# Antibody variants against a ribosome hibernation promoting factor

The target was the ribosome hibernation promoting factor from a Myxococcales bacterium: MRIDFTFRHMDSTPALREHATAKIEHLEHYFDRVQEVHVVFHKEKREHVTEVTVHSPGEVFKASARTDDMYTSVDTVIHKLERHLAKRKDLVKVEPHKSHGGFNG

The starting antibody Fv, with each chain numbered sequentially: VH: QVQLKESGPGILQPSQTLSLTCSFSGFSLSTNSVGVSWIRQPSGKGLEWLAHIGLTDRKVYNPSLKSRLKISKDTSNNQVFLKITSVDTADTATYYCVQEKGGYWGQGTSVTVSS VL: DIVLTQSPGSLAVSLGQRATISCRASESVTKIIGNYLHWYQQKPGQPPKLLIYRGSDRASGIPDRFSGSGSRTDFTLTINPVEADDVATYYCQQFKSYPRTFGAGTKLEIK

All structures and binding outcomes here were computed predictions, not measurements.

## Heavy K to R at position 101, light G to D at position 34

Heavy K101, in CDR-H3, formed a salt bridge with target E28, while light G34, in CDR-L1, grazed target Y30 and K89. Computed binding went down sharply, leaving no reliable pose. Arginine kept the charge but changed its shape, and aspartate added charge and bulk; either could have been responsible.

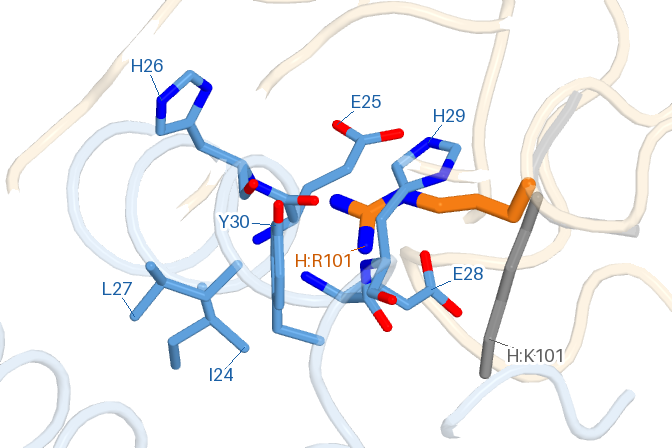
Heavy K to R at position 101, overlaid on the earlier pose near target E28, with the old side chain gray, the new orange and target residues blue. Dashes in these pictures mark polar contacts in a single prediction; only those that persist from model to model count as bonds in the text.

## Heavy V to I at position 34, heavy G to L at position 103

The backbone of heavy V34, in CDR-H1, hydrogen-bonded to target E28; heavy G103, in CDR-H3, had no lasting contact. The predicted effect was neutral, and neither swap was kept. The pose shifted, and neither larger side chain engaged the target consistently.

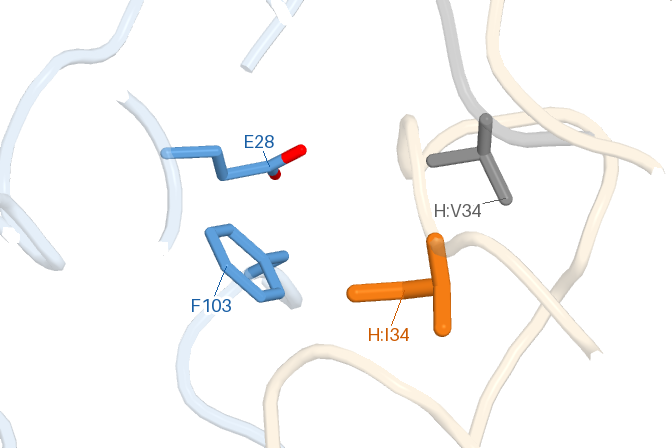
Heavy V to I at position 34, with target E28 and F103.

## Heavy N to S at position 32, heavy K to Y at position 101

Heavy N32, in CDR-H1, brushed target M1, and heavy K101 paired with target E28. This variant was far inferior by the score and had no dependable placement. Tyrosine could not form the salt bridge, but the arginine variant had also fared badly, so lysine's shape may have mattered alongside its charge. Neither test changed it alone.

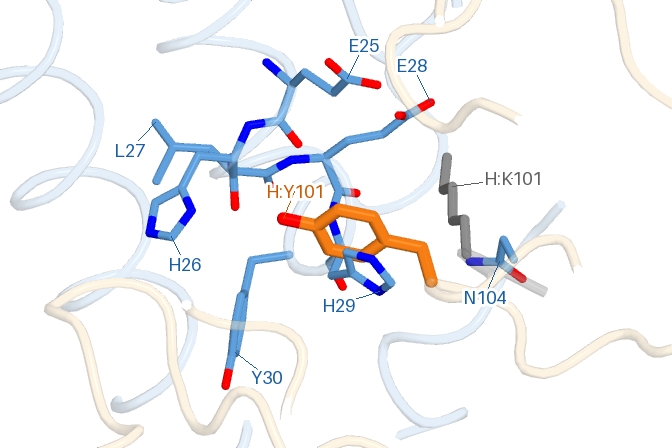
Heavy K to Y at position 101, overlaid on the earlier pose near target E28 and H29.

## Heavy S to Y at position 33

Heavy S33, in CDR-H1, hydrogen-bonded to target E28. The predicted effect of this lone swap was strongly negative, and the complex could not be modelled with confidence. In this design's arrangement, a large ring may not have fitted where the small serine reached the glutamate.

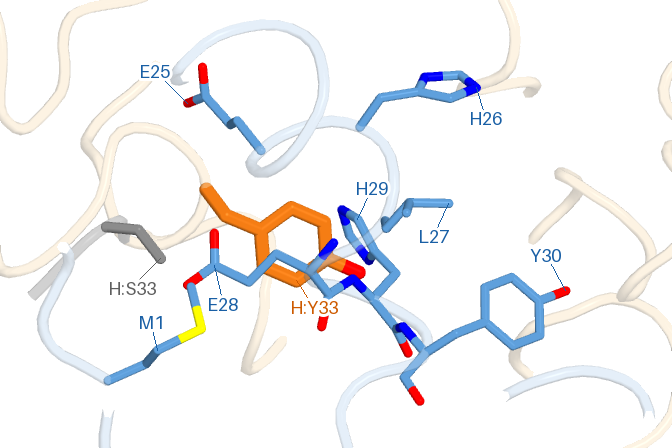
Heavy S to Y at position 33, overlaid on the earlier pose near target M1 and E28.

## Heavy G to K at position 35, heavy T to V at position 56

Heavy G35, in CDR-H1, made no persistent contact, and heavy T56, in CDR-H2, only skimmed target T21. Computed binding went up, making this the best design so far.

Heavy K35 lay against target E25 and formed a salt bridge with E28, while heavy V56 packed against target I3 and T21. As the pose shifted, heavy L55 reached target M1, light Y98 hydrogen-bonded to target E25, and heavy V34 lost its bond to target E28. A positive charge plausibly suited the acidic helix face, and valine the nonpolar strand residue beside it, though their contributions could not be separated.

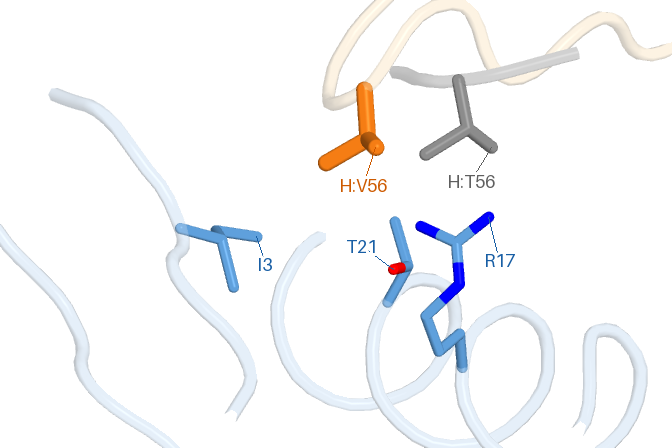
Heavy T to V at position 56, with target I3, R17 and T21.

## Light Y to R at position 36, light F to W at position 95

Light Y36, in CDR-L1, rested against target H26 and Y30 and hydrogen-bonded to the H26 backbone. Light F95, in CDR-L3, lay against target H29. Against the best design so far, computed binding fell steeply, with no trustworthy pose. Arginine may have packed poorly among the target's rings, or tryptophan may have been too large.

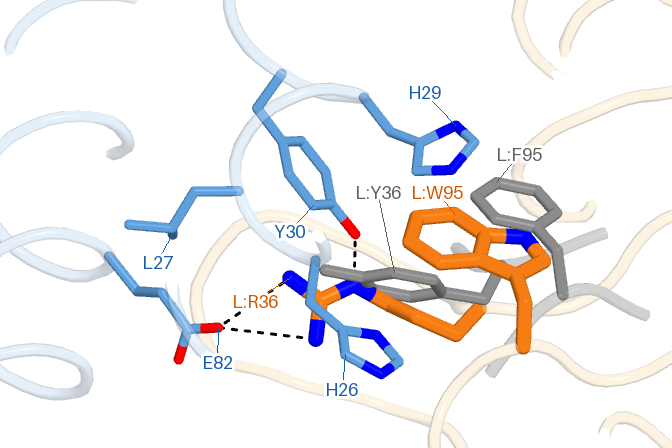
Light Y to R at position 36 and F to W at position 95, with target H26, H29 and Y30.

## Light K to E at position 31

Light K31, in CDR-L1, touched target H26 and formed a salt bridge with target E82. The charge reversal proved superior by the score and was carried forward.

Light E31 hydrogen-bonded to target H26 and still packed there, although it now sat near the like charge of E82. Heavy S33 gained a backbone bond with target M1, heavy K101 bonded to the target F31 backbone, and light R54 met target H29. These gains apparently outweighed the lost salt bridge.

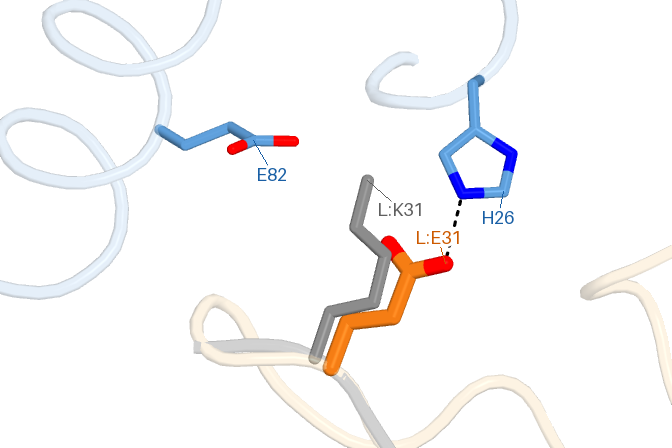
Light K to E at position 31, with target H26 and E82.

## Heavy S to Y at position 33, light R to L at position 100

Heavy S33 now bonded backbone to backbone with target M1, while light R100, in CDR-L3, had no regular target contact. The predicted effect was positive, and both swaps joined the best design so far.

Heavy Y33 kept the backbone bond and packed against target I3; light L100 still made no lasting contact. In the shifted pose, heavy N32 bonded to the target M1 backbone, and heavy K35 to target H29 and the E25 backbone. Heavy L55 left target I3, and light R54 stopped packing against target H29.

The same tyrosine had sharply lowered computed binding in the starting design. Its position had since changed partners from target E28 to M1, perhaps making room for a ring, although the leucine might also have helped indirectly.

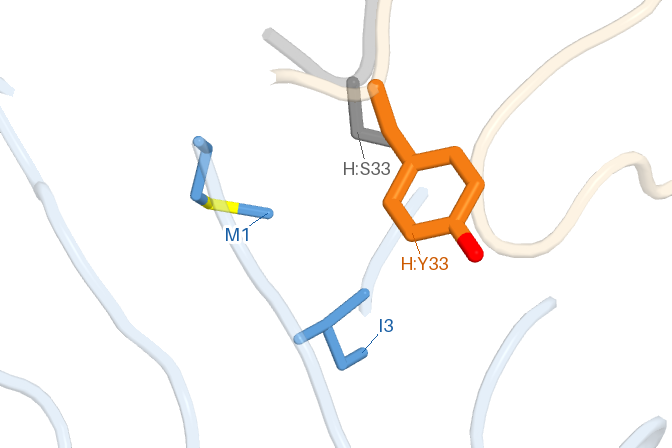
Heavy S to Y at position 33, with target M1 and I3.

## Heavy G to A at position 103, light Y to F at position 36

Heavy G103 had no stable contact. Light Y36 packed against target H26, H29 and Y30 and bonded to the H26 backbone. Computed binding went down, so both swaps were dropped.

Heavy A103 reached target F103, but light F36, lacking a hydroxyl, lost the hydrogen bond and also its contact with target H29. Heavy N32, Y33 and K35 lost contacts too, while heavy L55 and light I33 gained some. The missing hydroxyl was a plausible but unproven cause.

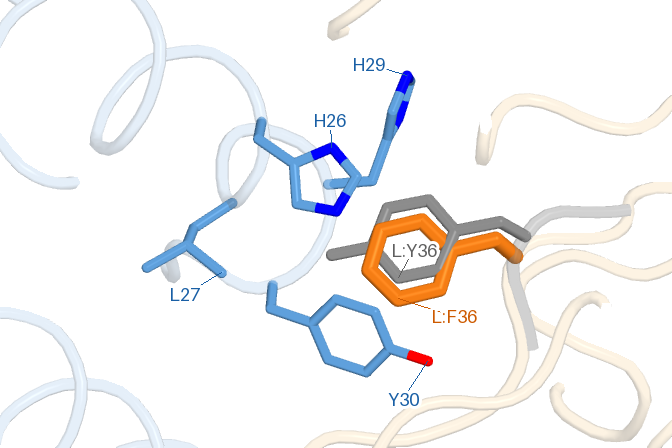
Light Y to F at position 36, with target H26, H29 and Y30.

## Heavy K to H at position 35, light G to S at position 34

Heavy K35 engaged target E25, E28 and H29, while light G34 lay at the edge of target Y30 and K89. The predicted effect was heavily negative, and no convincing pose emerged. Histidine, shorter and mostly uncharged, probably could not replace lysine's salt bridge, though serine may also have disturbed the light loop.

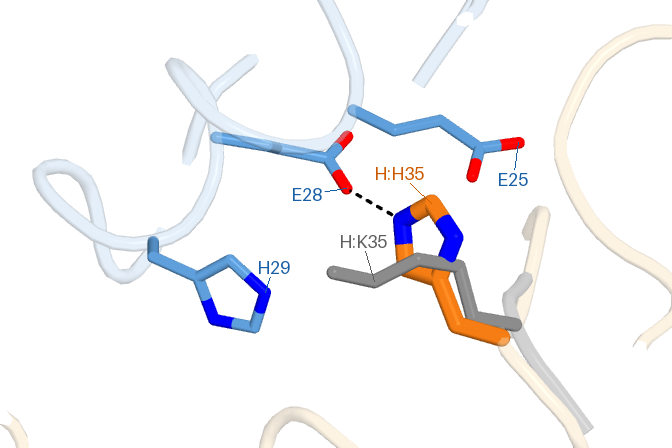
Heavy K to H at position 35, with target E25, E28 and H29.

## Heavy L to V at position 55, light I to V at position 33

Heavy L55, in CDR-H2, packed against target M1, I24 and E25. Light I33, in CDR-L1, touched target Y30 and L85, and its backbone bonded to K89. The pair was inferior by the score and was not retained.

Heavy V55 kept a backbone bond to target E25 but packed against I3 instead. Light V33 added target L27 and E82 but lost K89. The pose moved, and heavy K101 lost its salt bridge, suggesting that the longer side chains had helped hold the antibody in place.

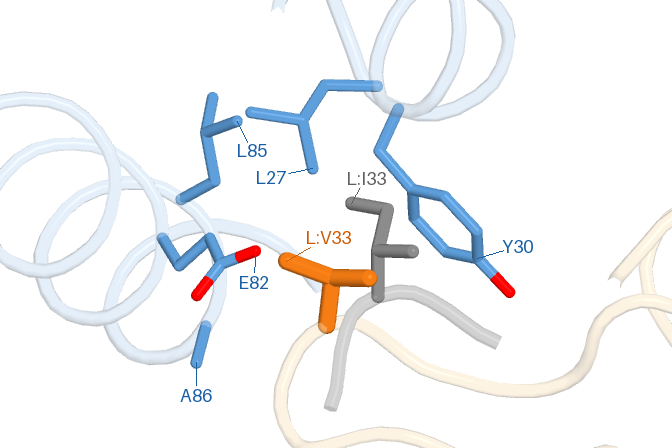
Light I to V at position 33, with target L27, Y30, E82 and L85.

## Heavy G to D at position 26

Heavy G26, in CDR-H1, had no sustained contact with the target. Computed binding was essentially unchanged, and glycine stayed. Aspartate likewise found no partner, which probably explained the indifference; contacts elsewhere changed only a little.

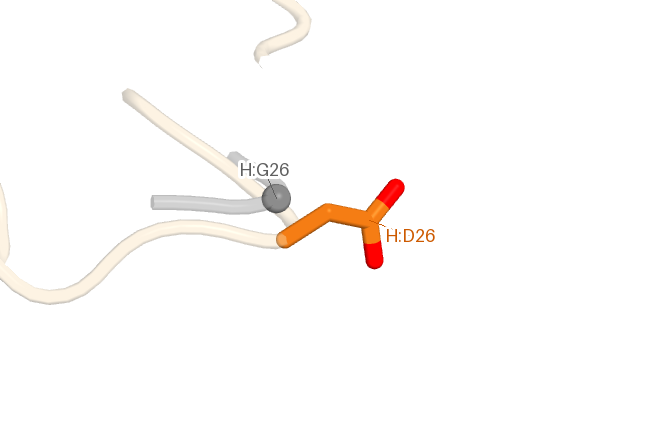
Heavy G to D at position 26, with no target residue near enough to draw.

## Heavy G to S at position 54, light F to M at position 95

Heavy G54, in CDR-H2, grazed target E25, and light F95 leaned on target H29. By the score the variant was greatly inferior, with its placement unresolved. Serine may have crowded the helix, or flexible methionine may have matched the histidine less well than a phenyl ring.

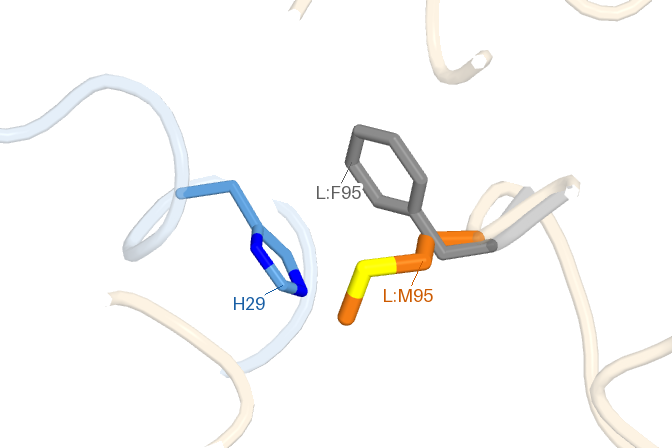
Light F to M at position 95, overlaid on the earlier pose beside target H29.

## Light Y to K at position 36, light R to Y at position 54

Light Y36 sat among target H26, H29 and Y30. Light R54, in CDR-L2, bonded to the target H29 backbone and packed against Y30. Computed binding plunged, and no credible pose remained. Exchanging the places of a ring and a positive charge probably disrupted both packing and hydrogen bonding.

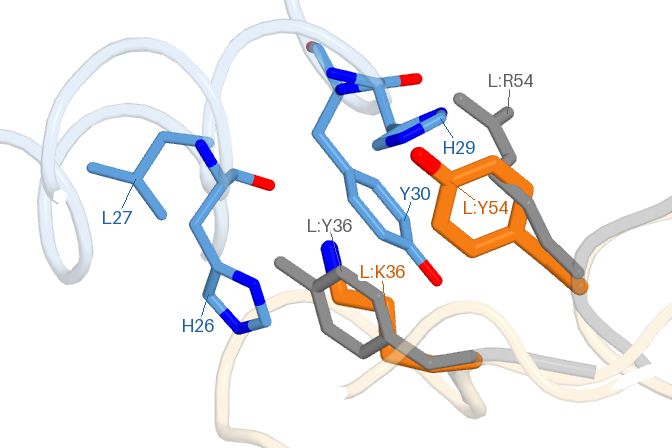
Light Y to K at position 36 and R to Y at position 54, overlaid on the earlier pose near target H26, H29 and Y30.

## Light I to D at position 33, light G to Y at position 34

Light I33 covered target Y30 and L85, with light G34 just reaching target Y30 and K89. The predicted effect was severely negative, leaving the binding arrangement uncertain. Aspartate may have put charge against a nonpolar patch, and tyrosine may have lacked room.

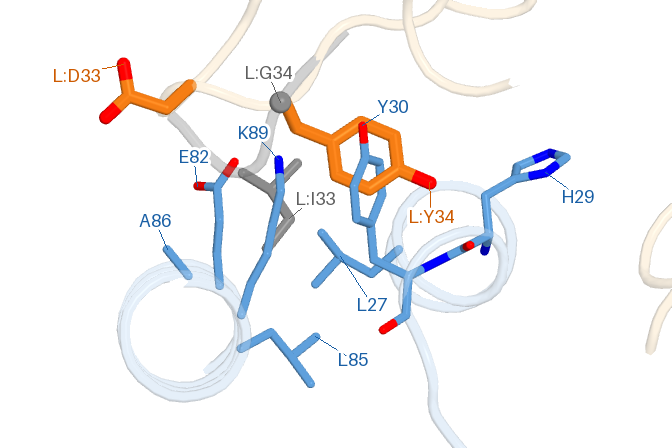
Light I to D at position 33 and G to Y at position 34, overlaid on the earlier pose near target Y30, L85 and K89.

## The final design

The best design overall carried heavy Y33, K35 and V56 with light E31 and L100: VH: QVQLKESGPGILQPSQTLSLTCSFSGFSLSTNYVKVSWIRQPSGKGLEWLAHIGLVDRKVYNPSLKSRLKISKDTSNNQVFLKITSVDTADTATYYCVQEKGGYWGQGTSVTVSS VL: DIVLTQSPGSLAVSLGQRATISCRASESVTEIIGNYLHWYQQKPGQPPKLLIYRGSDRASGIPDRFSGSGSRTDFTLTINPVEADDVATYYCQQFKSYPLTFGAGTKLEIK

It was far superior to the start by the score, with a moderately confident predicted interface.

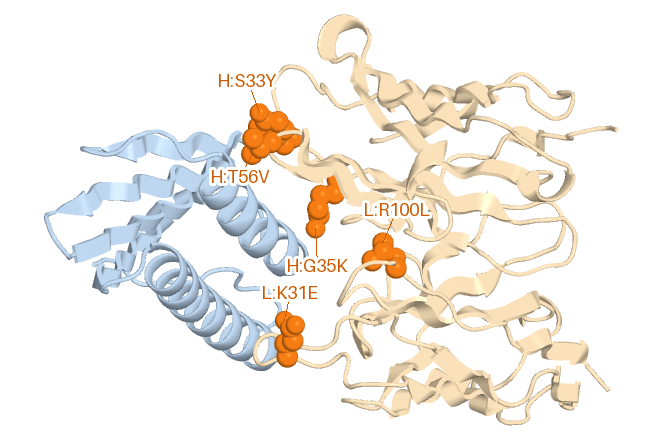
The final complex, with the target pale blue, the binder pale orange and changed side chains as orange spheres.

## What the predictions favored

The interface centered on the target helix from T21 to Y30. Its acidic E25 and E28 favored long positive side chains: heavy K35, R58 and K101. Nearby, target M1, I3 and I24 suited nonpolar packing from heavy L55, V56 and Y33, the last only alongside other swaps.

Target H26, H29 and Y30 favored rings and hydrogen-bond partners: light Y36, F95, R54 and E31, whose benefit appeared despite neighboring target E82. Target Y30 and L85 suited the hydrophobic light I33.

The predictions argued against replacing the heavy lysines or light aromatics, shortening heavy L55 and light I33, or adding a side chain at light G34 or heavy G54. Those warnings all came from paired swaps, so each individual position remained less certain than the overall pattern.